Client: What chemical problem does this site on the PASTA domain-containing protein from Streptomyces seoulensis pose?

Consultant: Its helices, loops and strands put acidic and basic side chains close together, so a binder has to accommodate both charges within one patch.

Client: Here is the target: MDLIGGNAGRAVEQLGPGTEVTLKDVSGKGRSVGDPVEWKVCETRPGPNRQITGYPVVLGVVRVAESCG

And the starting antibody Fv, numbered sequentially along each chain: VH: EVQLQQSGAELVKPGASVKLSCTASGFTITSYSMHWVKQRPEQGLEWIGRIEAGDGDTKYDPKFQGKATITADTSSNAAYLQLSSLTSEDTAVYFCARRWYPYDYWGQGTLVTVSS VL: DIVLTQSPASLAVSLGQRATISCRASESVSEGDFSFFHWYQQKPGQPPKLLIYRASRLESGIPTRFSGSGSRTDFTLTINPVEADDVATYYCQQLFGPIRAFGGGTKLEIK

In silico complex, binder last:
């Protein structure tokens, strides 16, 4: 399932409770990410098909109304 | 232990302003969105707005534009709701809540009574 | 802005019977098969209590006689069987649009 372009709250839930997730603002504005439902996924590191237990997944996010690009 | 402590009941006159506080303990508000919800006596819940405390971003229901101002103070770990130009329609319980989708945690509510 | 319409406004149900509460959104509150939609229970003098998140997921500690279904614009909360402790007002909320609006509420009573 492709997480890019979707809501980050959805992405966190789809990755599941066993996956450590870090949310990072990739807009260049240096903002702290709070509630994932307010944010949209622009990039992921690494892909979901790796063995990621014990390693964080990083979601690069912007506000839902902002453009990824 | 997570707690949201809301400020005490307010009795205020029409035309005045009031500022309600919601102080968090057991977590840092910059990691959450902080929401305010109004409930008039015997009426339903009305979402006022929220603040992302980490960057100060706010959203309001258009009904509350010009009426409500939501702020956060990271040094005191608190969110605030200011209500201006009070009328009898502002008599209500005001709840604060923190959210990190899908989970939420609610304060106990603050009664505001607008009376001449 | 997304408007939520709950029906009925009030409902009287006999103990042991089934209660059904509907909530309709003016536009979709789903992203694919993922609905940004909650149900709350509120008793007098208390803050709202989350019952169901993501339209159908039961919150921890909530009895299994509560269930939710639906997607996109049409959602249903079911209480089966109704018990005396369920006398409360029930609210839906959507979290898809930036205005996190609540429905108007449904008061449940025992007849």
């Amino acid at each position: 399932m492709d997480l890019i372009g979707g809501n980050a709250g959805r992405a966190v839930e789809q990755l599941g409770p066993g996956t450590e997730v870090t949310l990072k603002d990739v807009s260049g504005k240096g903002r702290s990410v709070g509630d994932p439902v307010e944010w949209k996924v622009c990039e992921t590191r690494p892909g979901p098909n790796r063995q990621i237990t014990g390693y964080p997944v990083v979601l690069g996010v912007v506000r839902v109304a902002e453009s990824c690009g | 232990e997570v707690q949201l402590q809301q400020s005490g009941a307010e009795l205020v006159k029409p035309g005045a302003s009031v500022k309600l506080s919601c102080t968090a303990s057991g977590f840092t508000i910059t990691s959450y969105s902080m929401h305010w919800v109004k409930q008039r006596p015997e009426q339903g819940l009305e979402w006022i707005g929220r603040i992302e405390a980490g960057d100060g971003d706010t959203k309001y229901d258009p009904k509350f534009q010009g009426k409500a101002t939501i702020t956060a103070d990271t040094s005191s770990n608190a969110a605030y709701l200011q209500l201006s130009s009070l009328t009898s329609e502002d008599t209500a319980v005001y709840f604060c809540a923190r959210r990190w989708y899908p989970y939420d945690y609610w304060g106990q509510g603050t009664l505001v009574t607008v009376s001449s | 802005d997304i408007v939520l319409t709950q029906s009925p406004a009030s409902l009287a149900v006999s103990l042991g019977q089934r209660a059904t509460i509907s909530c309709r959104a003016s536009e979709s509150v789903s992203e694919g098969d993922f609905s940004f939609f909650h149900w709350y229970q509120q008793k007098p003098g208390q803050p709202p209590k989350l019952l169901i998140y993501r339209a159908s997921r039961l919150e921890s500690g909530i009895p299994t006689r509560f269930s939710g279904s639906g997607s996109r614009t049409d959602f249903t909360l079911t209480i089966n069987p109704v018990e005396a402790d369920d006398v409360a007002t029930y609210y839906c909320q959507q979290l898809f649009g930036p205005i996190r609006a609540f429905g108007g509420g449904t008061k449940l009573e025992i007849k």

Consultant: Every structure and outcome here is computed, with no experiment behind it.

Client: Light R100H would impair recognition of the target. True?

Consultant: True, predicted recognition falls sharply. Light Arg100, in CDR-L3, forms a salt bridge with target Glu38. Histidine is shorter and mostly uncharged, so it probably cannot keep that pairing. No reliable pose emerges.

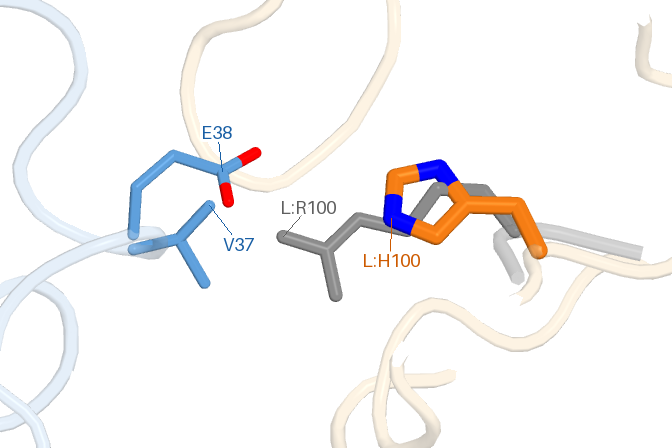
Light R100H laid onto the earlier pose near target Val37 and Glu38, with the old side chain gray, the new one orange and target residues blue. Here and below, any dashes link polar atoms that lie close in one sampled model; some don't hold up in repeat predictions, and the text doesn't count them.

Client: Does heavy R50G make this a weaker binder?

Consultant: Yes, much weaker in the prediction. Heavy Arg50, in CDR-H2, also pairs with target Glu38, though it sits near the like charge of target Arg63. Glycine leaves the docking uncertain, suggesting that the bridge is worth more than the repulsion costs.

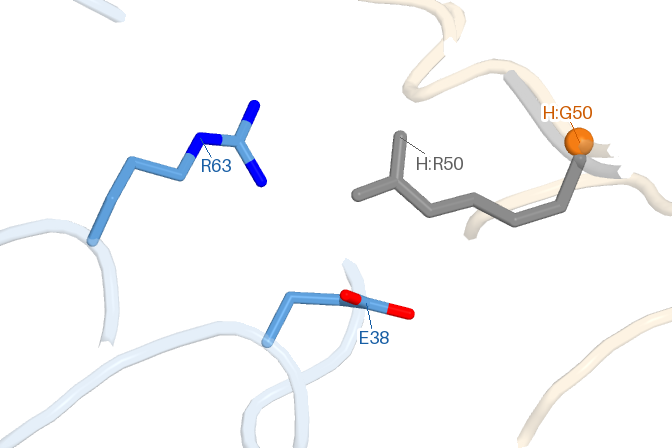
Heavy R50G laid onto the earlier pose near target Glu38 and Arg63.

Client: Is heavy S31T worth pursuing?

Consultant: Not for binding, which is predicted to stay about the same. Serine and threonine at this CDR-H1 position both just graze target Gly34 and Asp35. We keep serine.

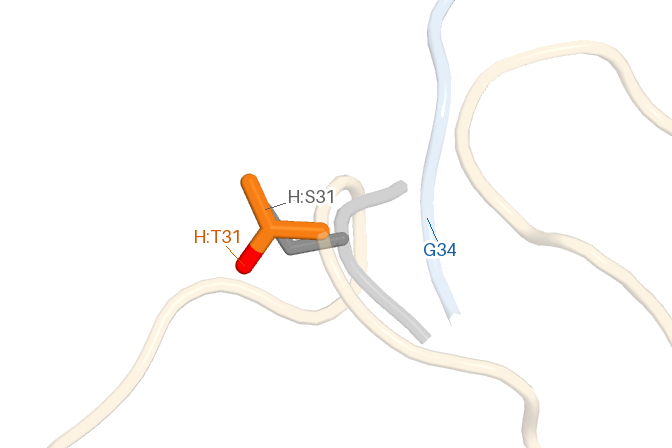
Heavy S31T near target Gly34.

Client: Rate light F34G: helps, hurts, or neutral?

Consultant: It hurts badly in the model, which finds no dependable pose. Light Phe34, in CDR-L1, rests against target Arg10 and Glu13. Glycine removes that broad surface and may loosen the loop too.

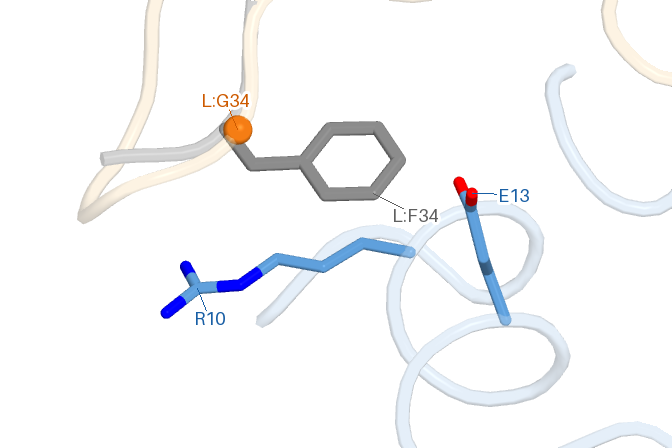
Light F34G laid onto the earlier pose near target Arg10 and Glu13.

Client: Would heavy W100K/light G32D strengthen the grip?

Consultant: Yes, it strengthens predicted binding, and the pair enters the working design. In CDR-L1, light Gly32 only brushes target Arg10, whereas aspartate forms a salt bridge with it. In CDR-H3, heavy Trp100 lies against target Val12 and Pro36 and hydrogen-bonds to the Gly34 backbone, while lysine makes only glancing contact. Light Phe34 and Phe36 gain contact with target Gln14 and Arg10, respectively, and light Glu31 loses target Gly6. The new bridge is a plausible cause, but neither change is tested alone.

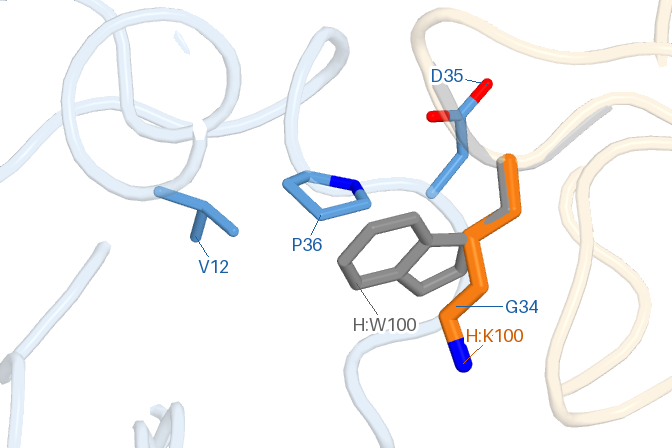
Heavy W100K near target Val12, Gly34, Asp35 and Pro36.

Client: Your verdict on heavy Y101V: a help, a hindrance, or neither?

Consultant: A major predicted hindrance. Heavy Tyr101, in CDR-H3, covers target Gly9 and Val37 while its backbone hydrogen-bonds to Asp35. Valine probably cannot span that surface, and the pose becomes uncertain.

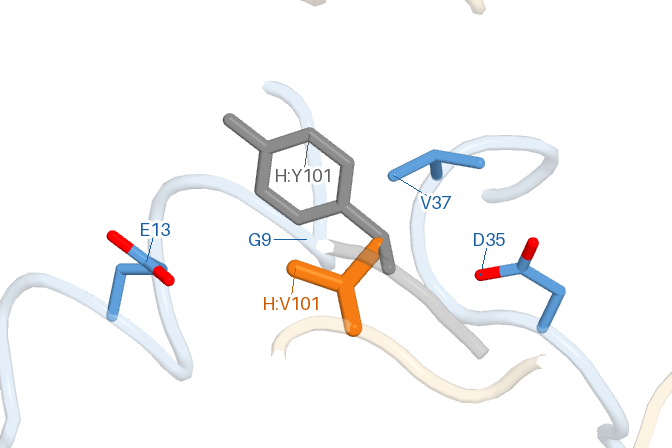
Heavy Y101V near target Gly9, Glu13, Asp35 and Val37.

Client: Heavy S31T/E52P would impair recognition. True?

Consultant: True, severely, by the prediction, and no clear pose remains. Heavy Glu52, in CDR-H2, bridges to target Arg63 and hydrogen-bonds to the backbone of Gly34 and Asp35. Proline can do neither. Since S31T alone is neutral in the starting design, proline is the likelier cause.

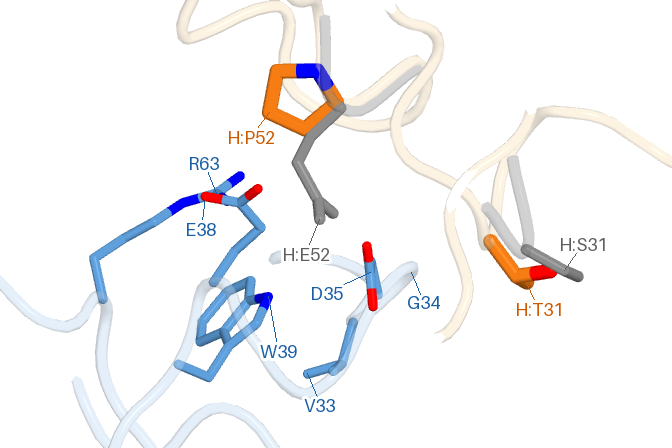
Heavy S31T/E52P laid onto the earlier pose near target Gly34, Asp35, Glu38, Trp39 and Arg63.

Client: Does heavy Y32H/light F34V weaken the binder?

Consultant: Yes, the model makes it far weaker and cannot place it reliably. Heavy Tyr32, in CDR-H1, only skims target Gly34 and Asp35, while light Phe34 leans on target Arg10, Glu13 and Gln14. Losing that ring would fit the glycine result, though the histidine may contribute.

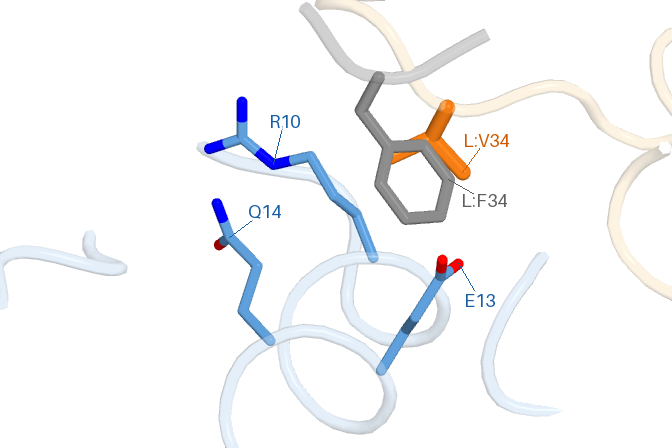
Light F34V near target Arg10, Glu13 and Gln14.

Client: Is light F34Y worth pursuing?

Consultant: Yes, it is predicted to bind better, and it joins the working design. Tyrosine keeps the ring against target Arg10, Glu13 and Gln14 and adds a hydrogen bond to Glu13, presumably through its hydroxyl. Heavy Pro102 also comes into contact with that glutamate.

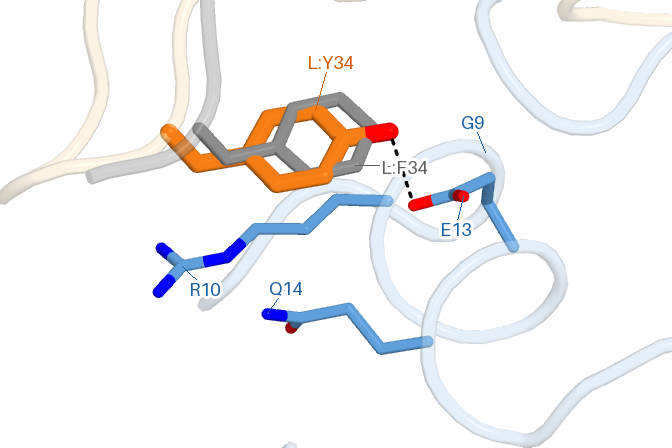
Light F34Y near target Gly9, Arg10, Glu13 and Gln14.

Client: How do you rate heavy E52P/light Y34F?

Consultant: It hurts predicted binding greatly, leaving no trustworthy pose. Phenylalanine gives up the hydrogen bond to target Glu13, and proline removes heavy Glu52's links to target Asp35, Trp39 and Arg63. Earlier designs dock with phenylalanine, so suspicion again falls on proline.

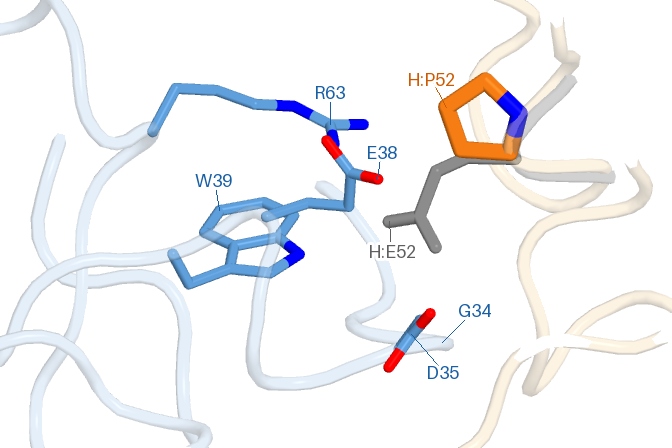
Heavy E52P laid onto the earlier pose near target Gly34, Asp35, Glu38, Trp39 and Arg63.

Client: Would heavy Y103F tighten the grip?

Consultant: No, the modelled grip is far weaker and the docking uncertain. Heavy Tyr103, in CDR-H3, has no lasting target contact, so the contacts don't explain this. Its hydroxyl might support the binder's own structure.

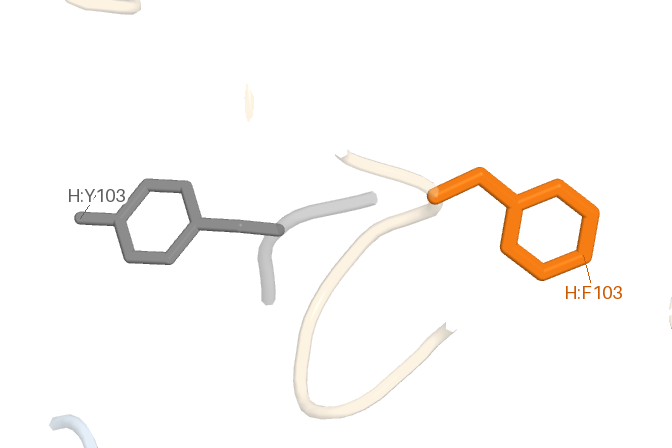
Heavy Y103F laid onto the earlier pose, with no target residue close enough to draw.

Client: Is heavy E52H a help, a hindrance, or neither?

Consultant: A hindrance to predicted binding, though milder than the proline candidates. Histidine touches target Val33 and hydrogen-bonds to Arg63 and the Gly34 backbone. It loses glutamate's salt bridge with Arg63 and its hydrogen bonds to Trp39 and the Asp35 backbone, so polarity alone seems insufficient.

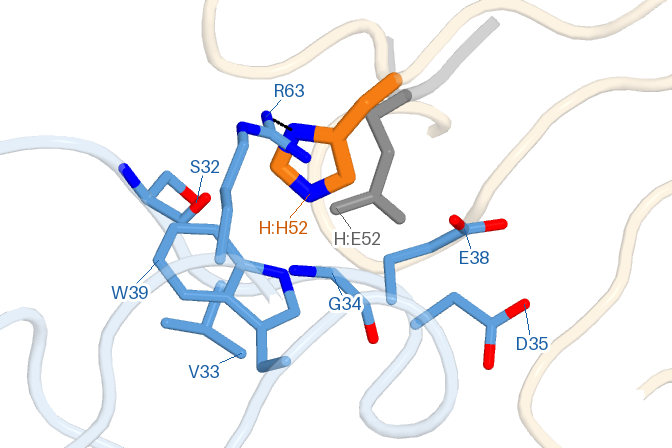
Heavy E52H near target Val33, Gly34, Asp35, Trp39 and Arg63.

Client: Heavy P102R would impair recognition. True?

Consultant: True, predicted recognition drops steeply. Heavy Pro102, in CDR-H3, sits against target Glu13, but arginine finds no steady partner. Heavy Arg99 gains bridges to target Asp35 and Glu38, while heavy Ser33 loses its hold on Asp35 and heavy Arg50 its close fit against Glu38. Proline may be keeping the loop in shape.

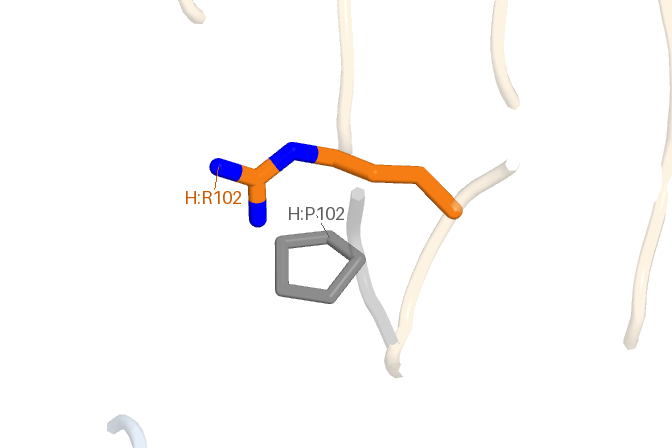
Heavy P102R, with the old binder laid onto the new pose and no target residue close enough to draw.

Client: Does light Y34F/R100Y make a weaker binder?

Consultant: Yes, far weaker as modelled. Light Phe34 loses the hydrogen bond to target Glu13 and the contact with Gln14. Light Tyr100 hydrogen-bonds to target Glu38 in place of a salt bridge, and heavy Lys59 picks up a bridge there without rescuing the candidate. Light Glu31 also loses its bond to the target Asn7 backbone. Both changes may contribute.

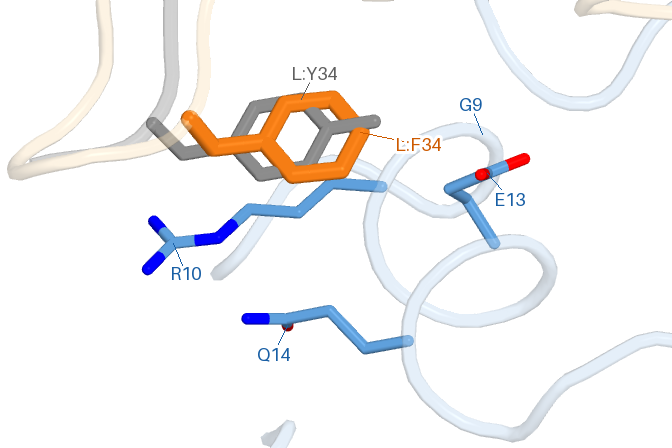
Light Y34F near target Gly9, Arg10, Glu13 and Gln14.

Client: Is light P98A worth pursuing?

Consultant: Not for binding; the prediction hardly moves. Neither residue at this CDR-L3 position stays in contact with the target, and we keep proline.

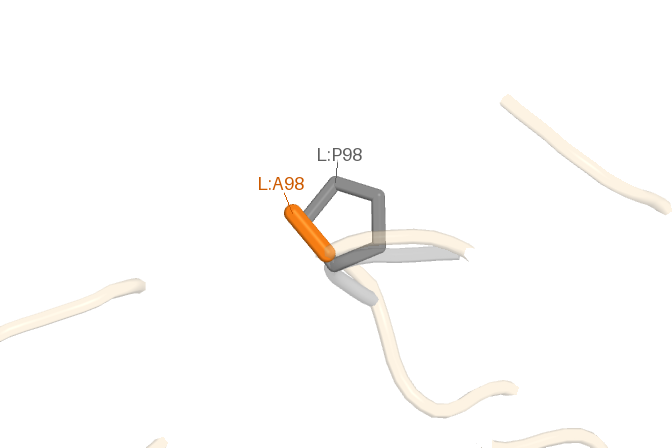
Light P98A, with no target residue close enough to draw.

Client: Which design is best overall?

Consultant: The one carrying heavy W100K/light G32D/light F34Y. Its predicted binding is far better than the start's, with moderate confidence in the interface: VH: EVQLQQSGAELVKPGASVKLSCTASGFTITSYSMHWVKQRPEQGLEWIGRIEAGDGDTKYDPKFQGKATITADTSSNAAYLQLSSLTSEDTAVYFCARRKYPYDYWGQGTLVTVSS VL: DIVLTQSPASLAVSLGQRATISCRASESVSEDDYSFFHWYQQKPGQPPKLLIYRASRLESGIPTRFSGSGSRTDFTLTINPVEADDVATYYCQQLFGPIRAFGGGTKLEIK

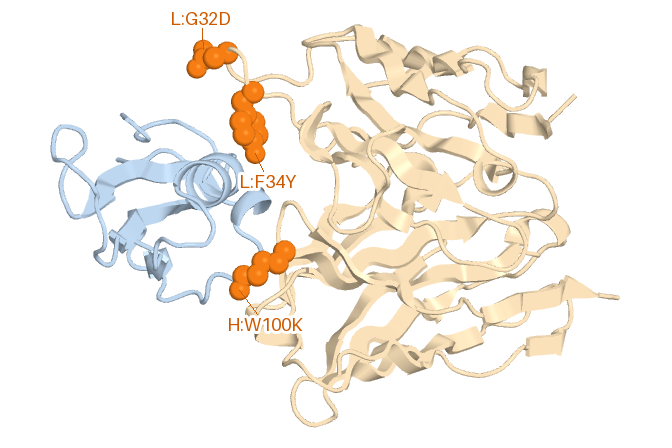
The whole final complex, with the target pale blue, the binder pale orange and side chains that differ from the start as orange spheres.

Client: So what does this target want?

Consultant: The predictions favor opposite charges matched site by site. Target Glu38 takes heavy Arg50 and light Arg100, and target Arg63 takes heavy Glu52, backed by heavy Asp55 and Asp57. Target Arg10 pairs with light Glu31 and Asp32, though the aspartate's benefit is never separated from heavy Lys100's.

They also favor tyrosine at light 34, with a ring for the target helix and a hydroxyl for its Glu13, and at heavy 101, over target Gly9 and Val37. Avoid shrinking those rings, neutralizing the partners of Glu38, or putting proline or histidine at heavy 52. Keep heavy Pro102 and Tyr103, which seem to matter more than their contacts suggest.